Student: A tyrosine in a loop of this target, a DeoR family transcriptional regulator from Oscillospiraceae, is ringed by antibody side chains. Here are the sequences, each numbered sequentially along its chain.

Target: MGPSERRQAIWEYLCSARFDTTKHLADRFGVCERTIRSDLLALACTYPIETSFGPYGGIRVSNWYHPK

Starting Fv, heavy chain (HC) and light chain (LC): VH: QVQLQQSGAELARPGASVKLSCKATGYTFTDYPIQWVKQRPGQGMEWIGAIDPDDGDIRYTQKFKGKATLTADKSSSTAFMQLRSLASEDSAVYYCARVYIGAGTIEFDYWGQGTTLTVSS VL: QAVVTQESALTTSPGETVTLTCRSSTGAITENNFANWVQEKPDHLFTGLIGGTSKRIPGVPARFSGSLIGDKAALTITGAQTEDEAIYFCALVYGDYSVFGGGTKLTVL

In silico complex, binder last:
Amino acid sequence: MGPSERRQAIWEYLCSARFDTTKHLADRFGVCERTIRSDLLALACTYPIETSFGPYGGIRVSNWYHPK
Amino acid sequence: QVQLQQSGAELARPGASVKLSCKATGYTFTDYPIQWVKQRPGQGMEWIGAIDPDDGDIRYTQKFKGKATLTADKSSSTAFMQLRSLASEDSAVYYCARVYIGAGTIEFDYWGQGTTLTVSS
Amino acid sequence: QAVVTQESALTTSPGETVTLTCRSSTGAITENNFANWVQEKPDHLFTGLIGGTSKRIPGVPARFSGSLIGDKAALTITGAQTEDEAIYFCALVYGDYSVFGGGTKLTVL
């Protein structure tokens, strides 16, 4: 699966799950966390993705955004 | 099976320090945060803080900054909480709990059995 | 800091449906608060029931369900049993920390 296809799959998953961590995304998509961070940076340029830090930190789709 | 085994009851004097432990078995310790919670008789539960054992990242509630220190030892799969400058209001039962995080959720799924701390003069 | 408020006590009977609620002082509870429900039984036996608002933790009986109702998080016990007599705590996640409610004492008579 190419990078563009993987990034689209990550975004579609996040739309459904609304929240995840880089560790869990790496596991789910069979790539390392560094690759996931690169993908999320690319996605953040286009989509409403928010990050938080700390032990409960992760990646969230903004509350106001709901795909049809 | 996942288990959080906490250290035994503690009796301490005012002004002393104590270090409570929470040993994790049955899962990969570095994959899940550990949170700590205080319960006093007739009172609710107070969230003290949490630690990510993977990178040592820590968050405290403001009330417990300076009172509590959270650490984790990867080699023994054990989380620790040190309480300093003990006073009577620190007498409570202290719990550790695992935090499942990811896949759309945050769940406090497994709890230790609690450690009773008694501070008496 | 946010204050999380629960009913102090509720009474129900075996077989009845009872709903416990949880409110945040900061506003309406959303899915991003990941509401958790924890059961305390004697002696200090804590069991996680629900996390992420509505996700039943493995091994928890199907009669326990979680939801959002209006501005509040809710725990519903459908067909309460005598062993469900316990104290129930709500916890809400606020970004990188969480806050517990005062607990609801449920009596089943």

Tutor: That is target Y56. HC Q35 and W47 hydrogen-bond to it, while HC A50, V99, I101 and F108 pack around it. Nearby, CDR-H3 and CDR-L1 meet target F19. All structures and outcomes here are model predictions, with nothing measured experimentally.

Student: What does HC V99→W/LC F34→L do?

Tutor: Predicted binding is greatly reduced. HC V99 packed against target Y56 and LC F34 against target F19, but the variant has no reliable pose. Tryptophan may crowd one ring, or leucine may cover the other poorly; the pair doesn't tell us which.

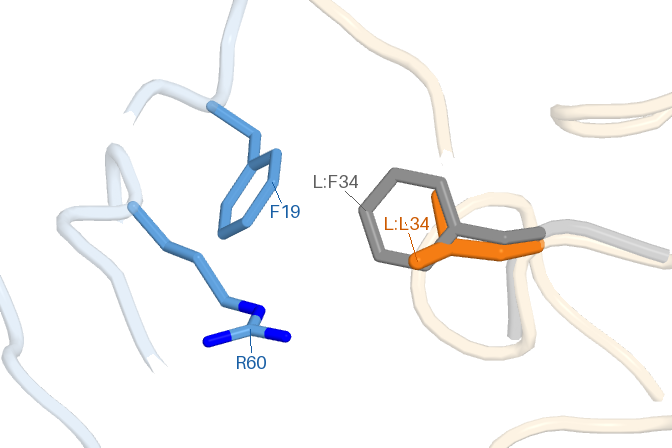
LC F34→L near target F19 and R60, overlaid on the parent's pose, with the old side chain gray, the new one orange and target residues blue. These views use one predicted model apiece and draw its polar contacts as dashes; the text counts only contacts that most of the models share.

Student: And HC Q35→W, in CDR-H1?

Tutor: It is predicted to bind more weakly. Glutamine's amide hydrogen-bonded to target Y56, whereas tryptophan makes no consistent target contact. The bulky ring probably cannot reproduce that polar interaction.

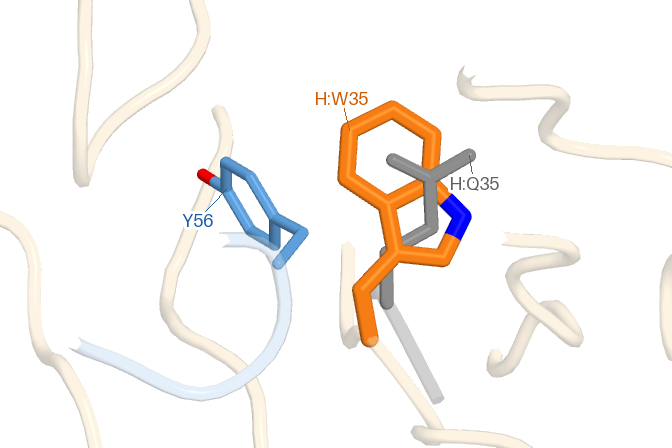
HC Q35→W beside target Y56.

Student: What about LC V93→I/S98→W, in CDR-L3?

Tutor: Predicted binding is reduced. Both original residues only grazed target Y56; now both pack against it, and the tryptophan adds a hydrogen bond. However, HC W47 loses its hydrogen bond to that tyrosine, HC V99 its packing there, and HC A50 its contact with target P55. The added bulk seems to displace existing interactions.

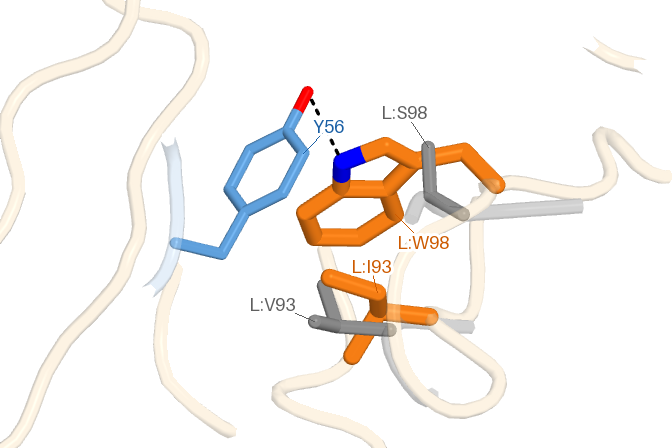
LC V93→I/S98→W around target Y56.

Student: How does LC I57→V/Y94→L fare?

Tutor: This variant is predicted to bind more tightly and becomes the parent sequence. Neither position, in CDR-L2 and CDR-L3 respectively, touches the target consistently before or after. Contacts don't explain the gain, and neither mutation can be credited alone.

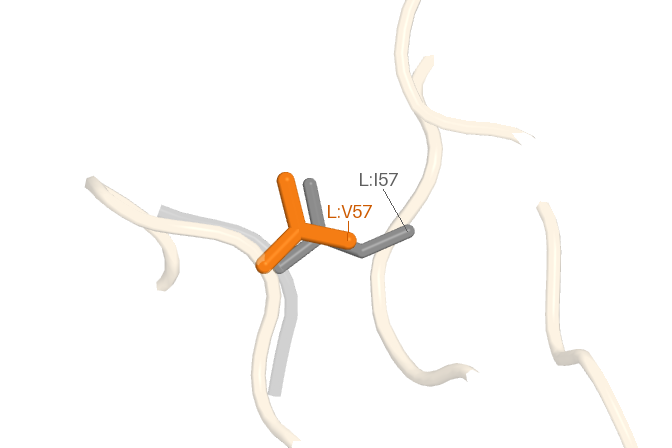
LC I57→V, with no target residue close enough to be drawn.

Student: What happens with HC G104→K, in CDR-H3?

Tutor: Predicted binding is sharply reduced. The glycine made a backbone-to-backbone hydrogen bond with target F19, and with lysine no dependable pose emerges. Such a close approach may need glycine's conformational freedom or its lack of a side chain.

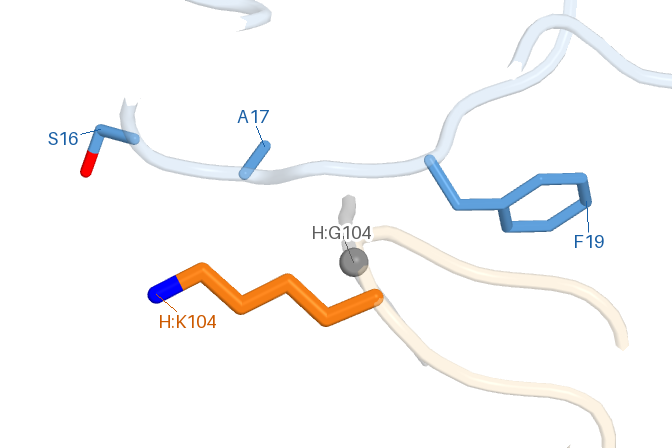
HC G104→K near target S16, A17 and F19.

Student: And HC A50→M, in CDR-H2?

Tutor: The variant is predicted to bind more weakly. Methionine packs against target P55 and Y56, as alanine did. But HC P33 and D52 lose contact with that proline, and HC D57 loses its hydrogen bond to the target G54 backbone. The longer side chain probably props the surfaces apart.

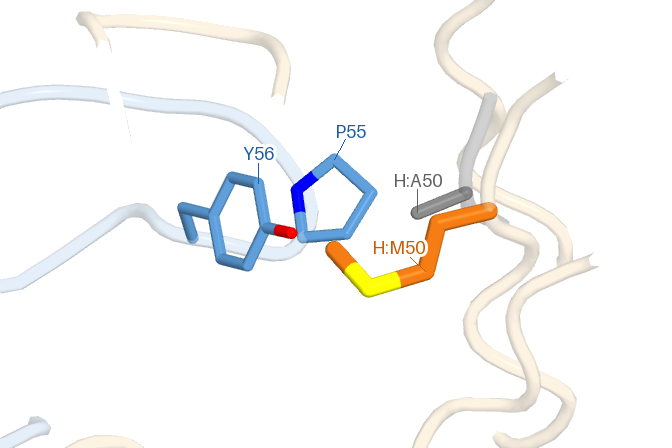
HC A50→M beside target P55 and Y56.

Student: What of HC A50→L/LC F34→Y?

Tutor: It is predicted to bind far more weakly. The original residues packed against target P55 and Y56, and against target F19, respectively; now there is no trustworthy pose. Given the methionine result, crowding by leucine is plausible, but this variant cannot separate the mutations.

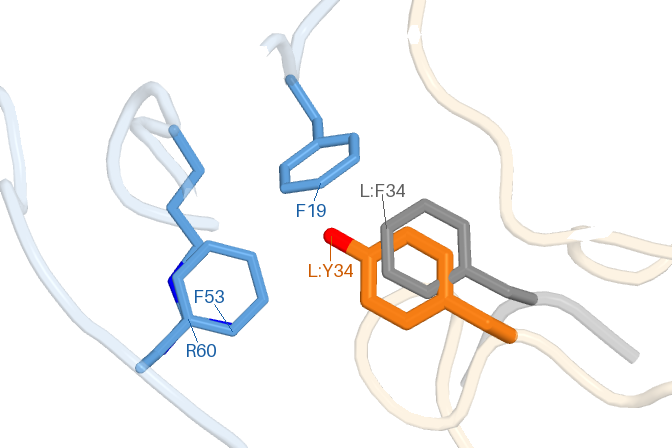
LC F34→Y near target F19, F53 and R60.

Student: Does HC I51→M, in CDR-H2, change anything?

Tutor: Predicted binding is essentially unchanged, so the parent sequence stays. Both hydrophobic side chains only brush target P55, which suggests little is at stake in this swap.

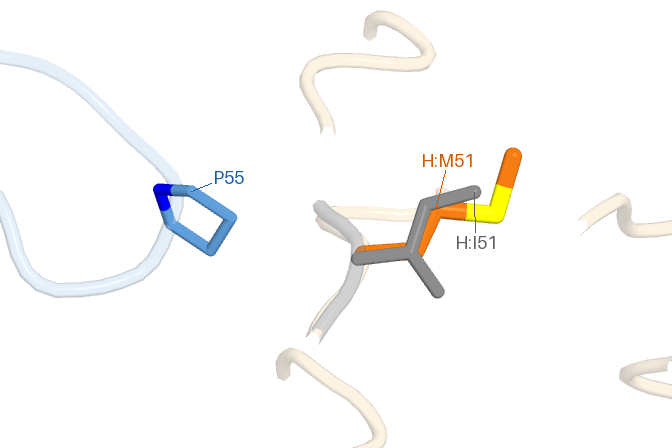
HC I51→M near target P55.

Student: How about HC A50→K?

Tutor: Predicted binding is much reduced. Lysine keeps alanine's packing on target Y56 and hydrogen-bonds to the target P55 backbone, but the pose shifts. HC P33, D52 and D57 lose the same contacts as with methionine. Every larger residue tried here points toward limited room, and burying a charge may add to the cost.

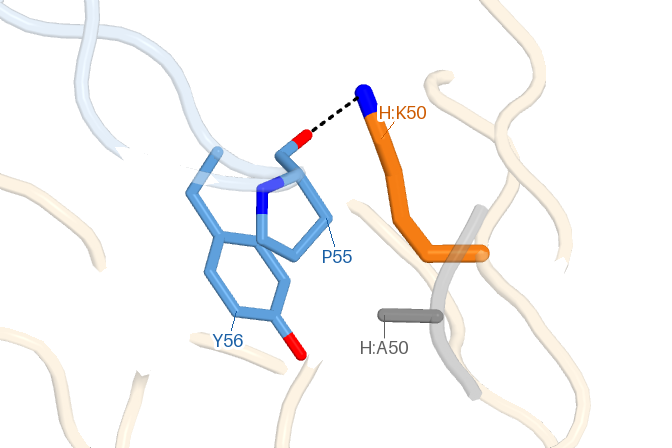
HC A50→K beside target P55 and Y56.

Student: And HC I101→S/LC L94→Y?

Tutor: Predicted binding stays about level, and neither mutation is kept. In CDR-H3, isoleucine packed against target F19, T21 and Y56, while serine only skims these and target H24. The restored LC tyrosine, like the leucine, has no regular target contact. That packing may be dispensable, or the two mutations may offset each other.

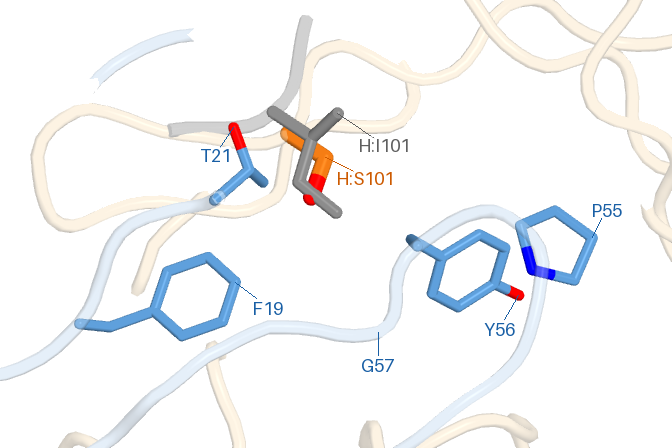
HC I101→S among target F19, T21, P55, Y56 and G57.

Student: What does LC F34→Y do alone?

Tutor: Predicted binding is improved, and this becomes the parent sequence. The ring still packs against target F19, and a hydrogen bond to target R60 appears, presumably through the added hydroxyl. Around target Y56, HC F108 and LC S98 gain packing while HC A50 loses it, and HC D52 leaves target P55. The result suggests that HC A50→L was the trouble in the earlier pair.

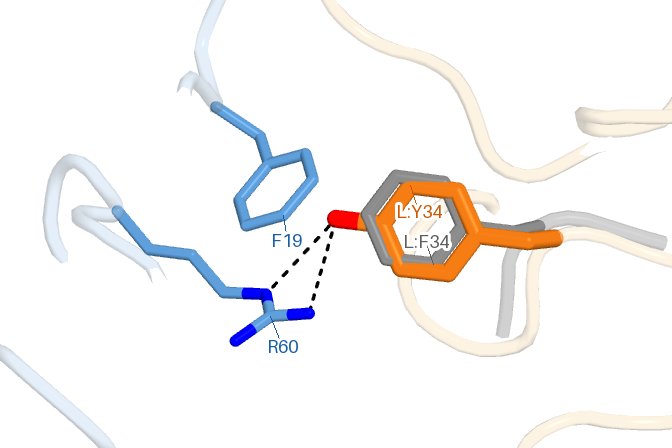
LC F34→Y with target F19 and R60.

Student: What about HC A103→G, in CDR-H3?

Tutor: It is predicted to bind more tightly and is carried forward. The backbone hydrogen bond to target D20 persists, and HC R59 loses packing on target G54, so contacts offer no clear explanation. Removing the methyl group may let the loop settle more easily.

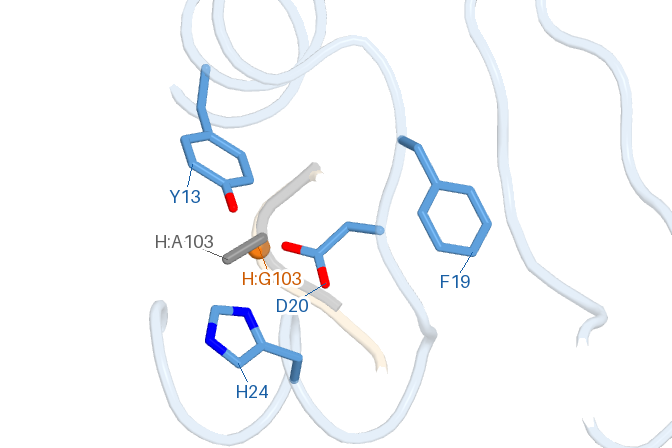
HC A103→G near target Y13, F19, D20 and H24.

Student: And LC Y97→H, in CDR-L3?

Tutor: There is no real change in predicted binding, so tyrosine remains. Either ring only grazes target Y56. HC R59 regains its contact with target G54, without evident benefit.

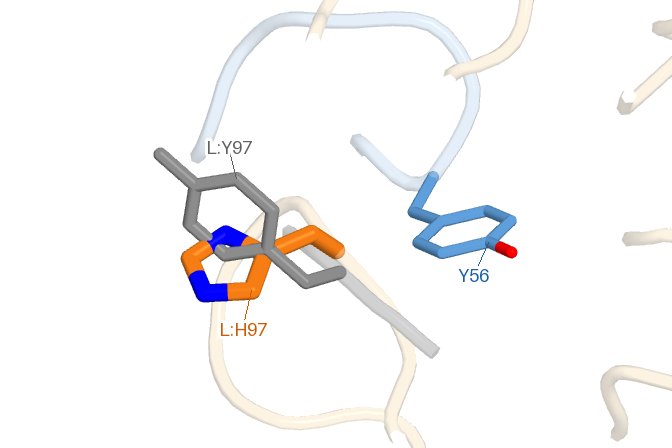
LC Y97→H near target Y56.

Student: How does LC S98→D turn out?

Tutor: It is predicted to bind more weakly. By now the serine both packs against and hydrogen-bonds to target Y56, and aspartate does likewise. Yet HC W47 and F108 lose their contacts with that tyrosine, although HC A50 regains it and HC D52 returns to target P55. As in the tryptophan variant, a bigger residue seems to disturb the pocket, and a charge may be unwelcome among aromatic rings.

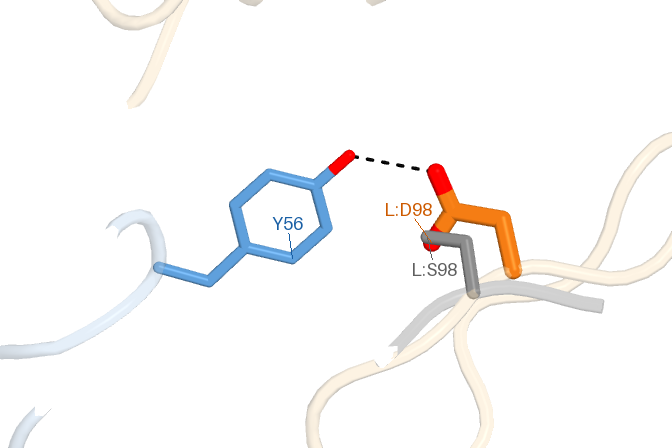
LC S98→D beside target Y56.

Student: What happens with LC N32→D, in CDR-L1?

Tutor: Predicted binding is about the same, and the mutation is not kept. Asparagine hydrogen-bonded to target N63, whereas aspartate hardly reaches it, so that bond probably contributes little.

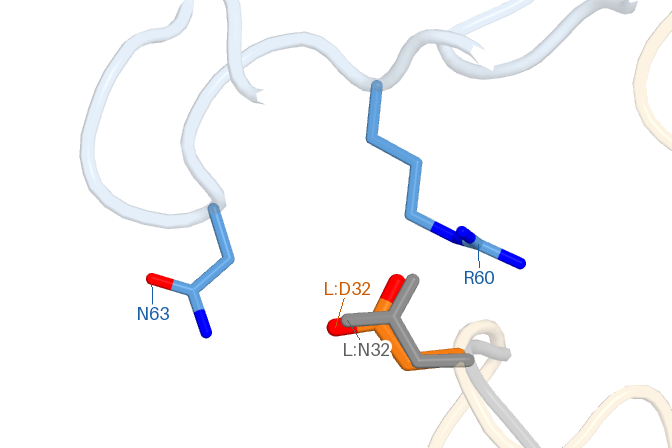
LC N32→D near target R60 and N63.

Student: Which design comes out best overall?

Tutor: The one carrying HC A103→G and LC F34→Y/I57→V/Y94→L. It is predicted to bind far more tightly than the starting Fv, with a confidently modelled interface.

Final sequence: VH: QVQLQQSGAELARPGASVKLSCKATGYTFTDYPIQWVKQRPGQGMEWIGAIDPDDGDIRYTQKFKGKATLTADKSSSTAFMQLRSLASEDSAVYYCARVYIGGGTIEFDYWGQGTTLTVSS VL: QAVVTQESALTTSPGETVTLTCRSSTGAITENNYANWVQEKPDHLFTGLIGGTSKRVPGVPARFSGSLIGDKAALTITGAQTEDEAIYFCALVLGDYSVFGGGTKLTVL

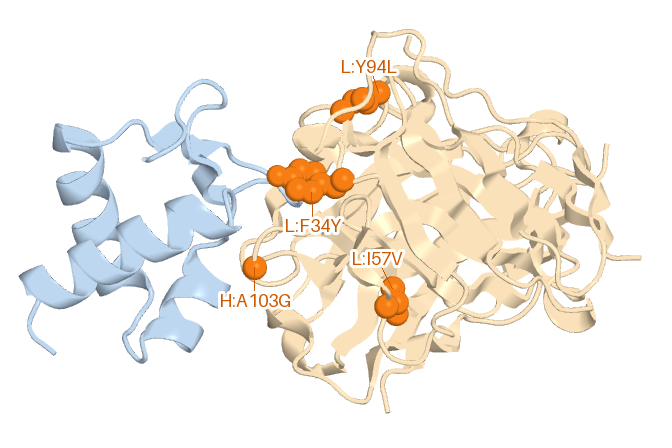
The whole final complex, with the target pale blue, the binder pale orange and side chains that differ from the start as orange spheres.

Student: So what does this target want from a binder?

Tutor: The predictions favor a snug pocket for target Y56, with hydrogen bonds from HC Q35, HC W47 and a small, neutral LC S98, and packing from HC V99 and F108 and LC V93. Beside target P55, they favor alanine at HC 50, which preserves the bond from HC D57 to the target G54 backbone.

At target F19 and D20, they favor glycines at HC 103 and 104 for backbone hydrogen bonding, and tyrosine at LC 34 to cover F19 while reaching target R60. HC D52 and D54 form salt bridges with target K23, though no variant tests them. HC 51, LC 32 and LC 97 tolerate the similar residues tried.

What the predictions disfavor is extra bulk or charge around target P55 and Y56, or in place of HC G104. A new contact is a poor trade when it displaces those already holding the target.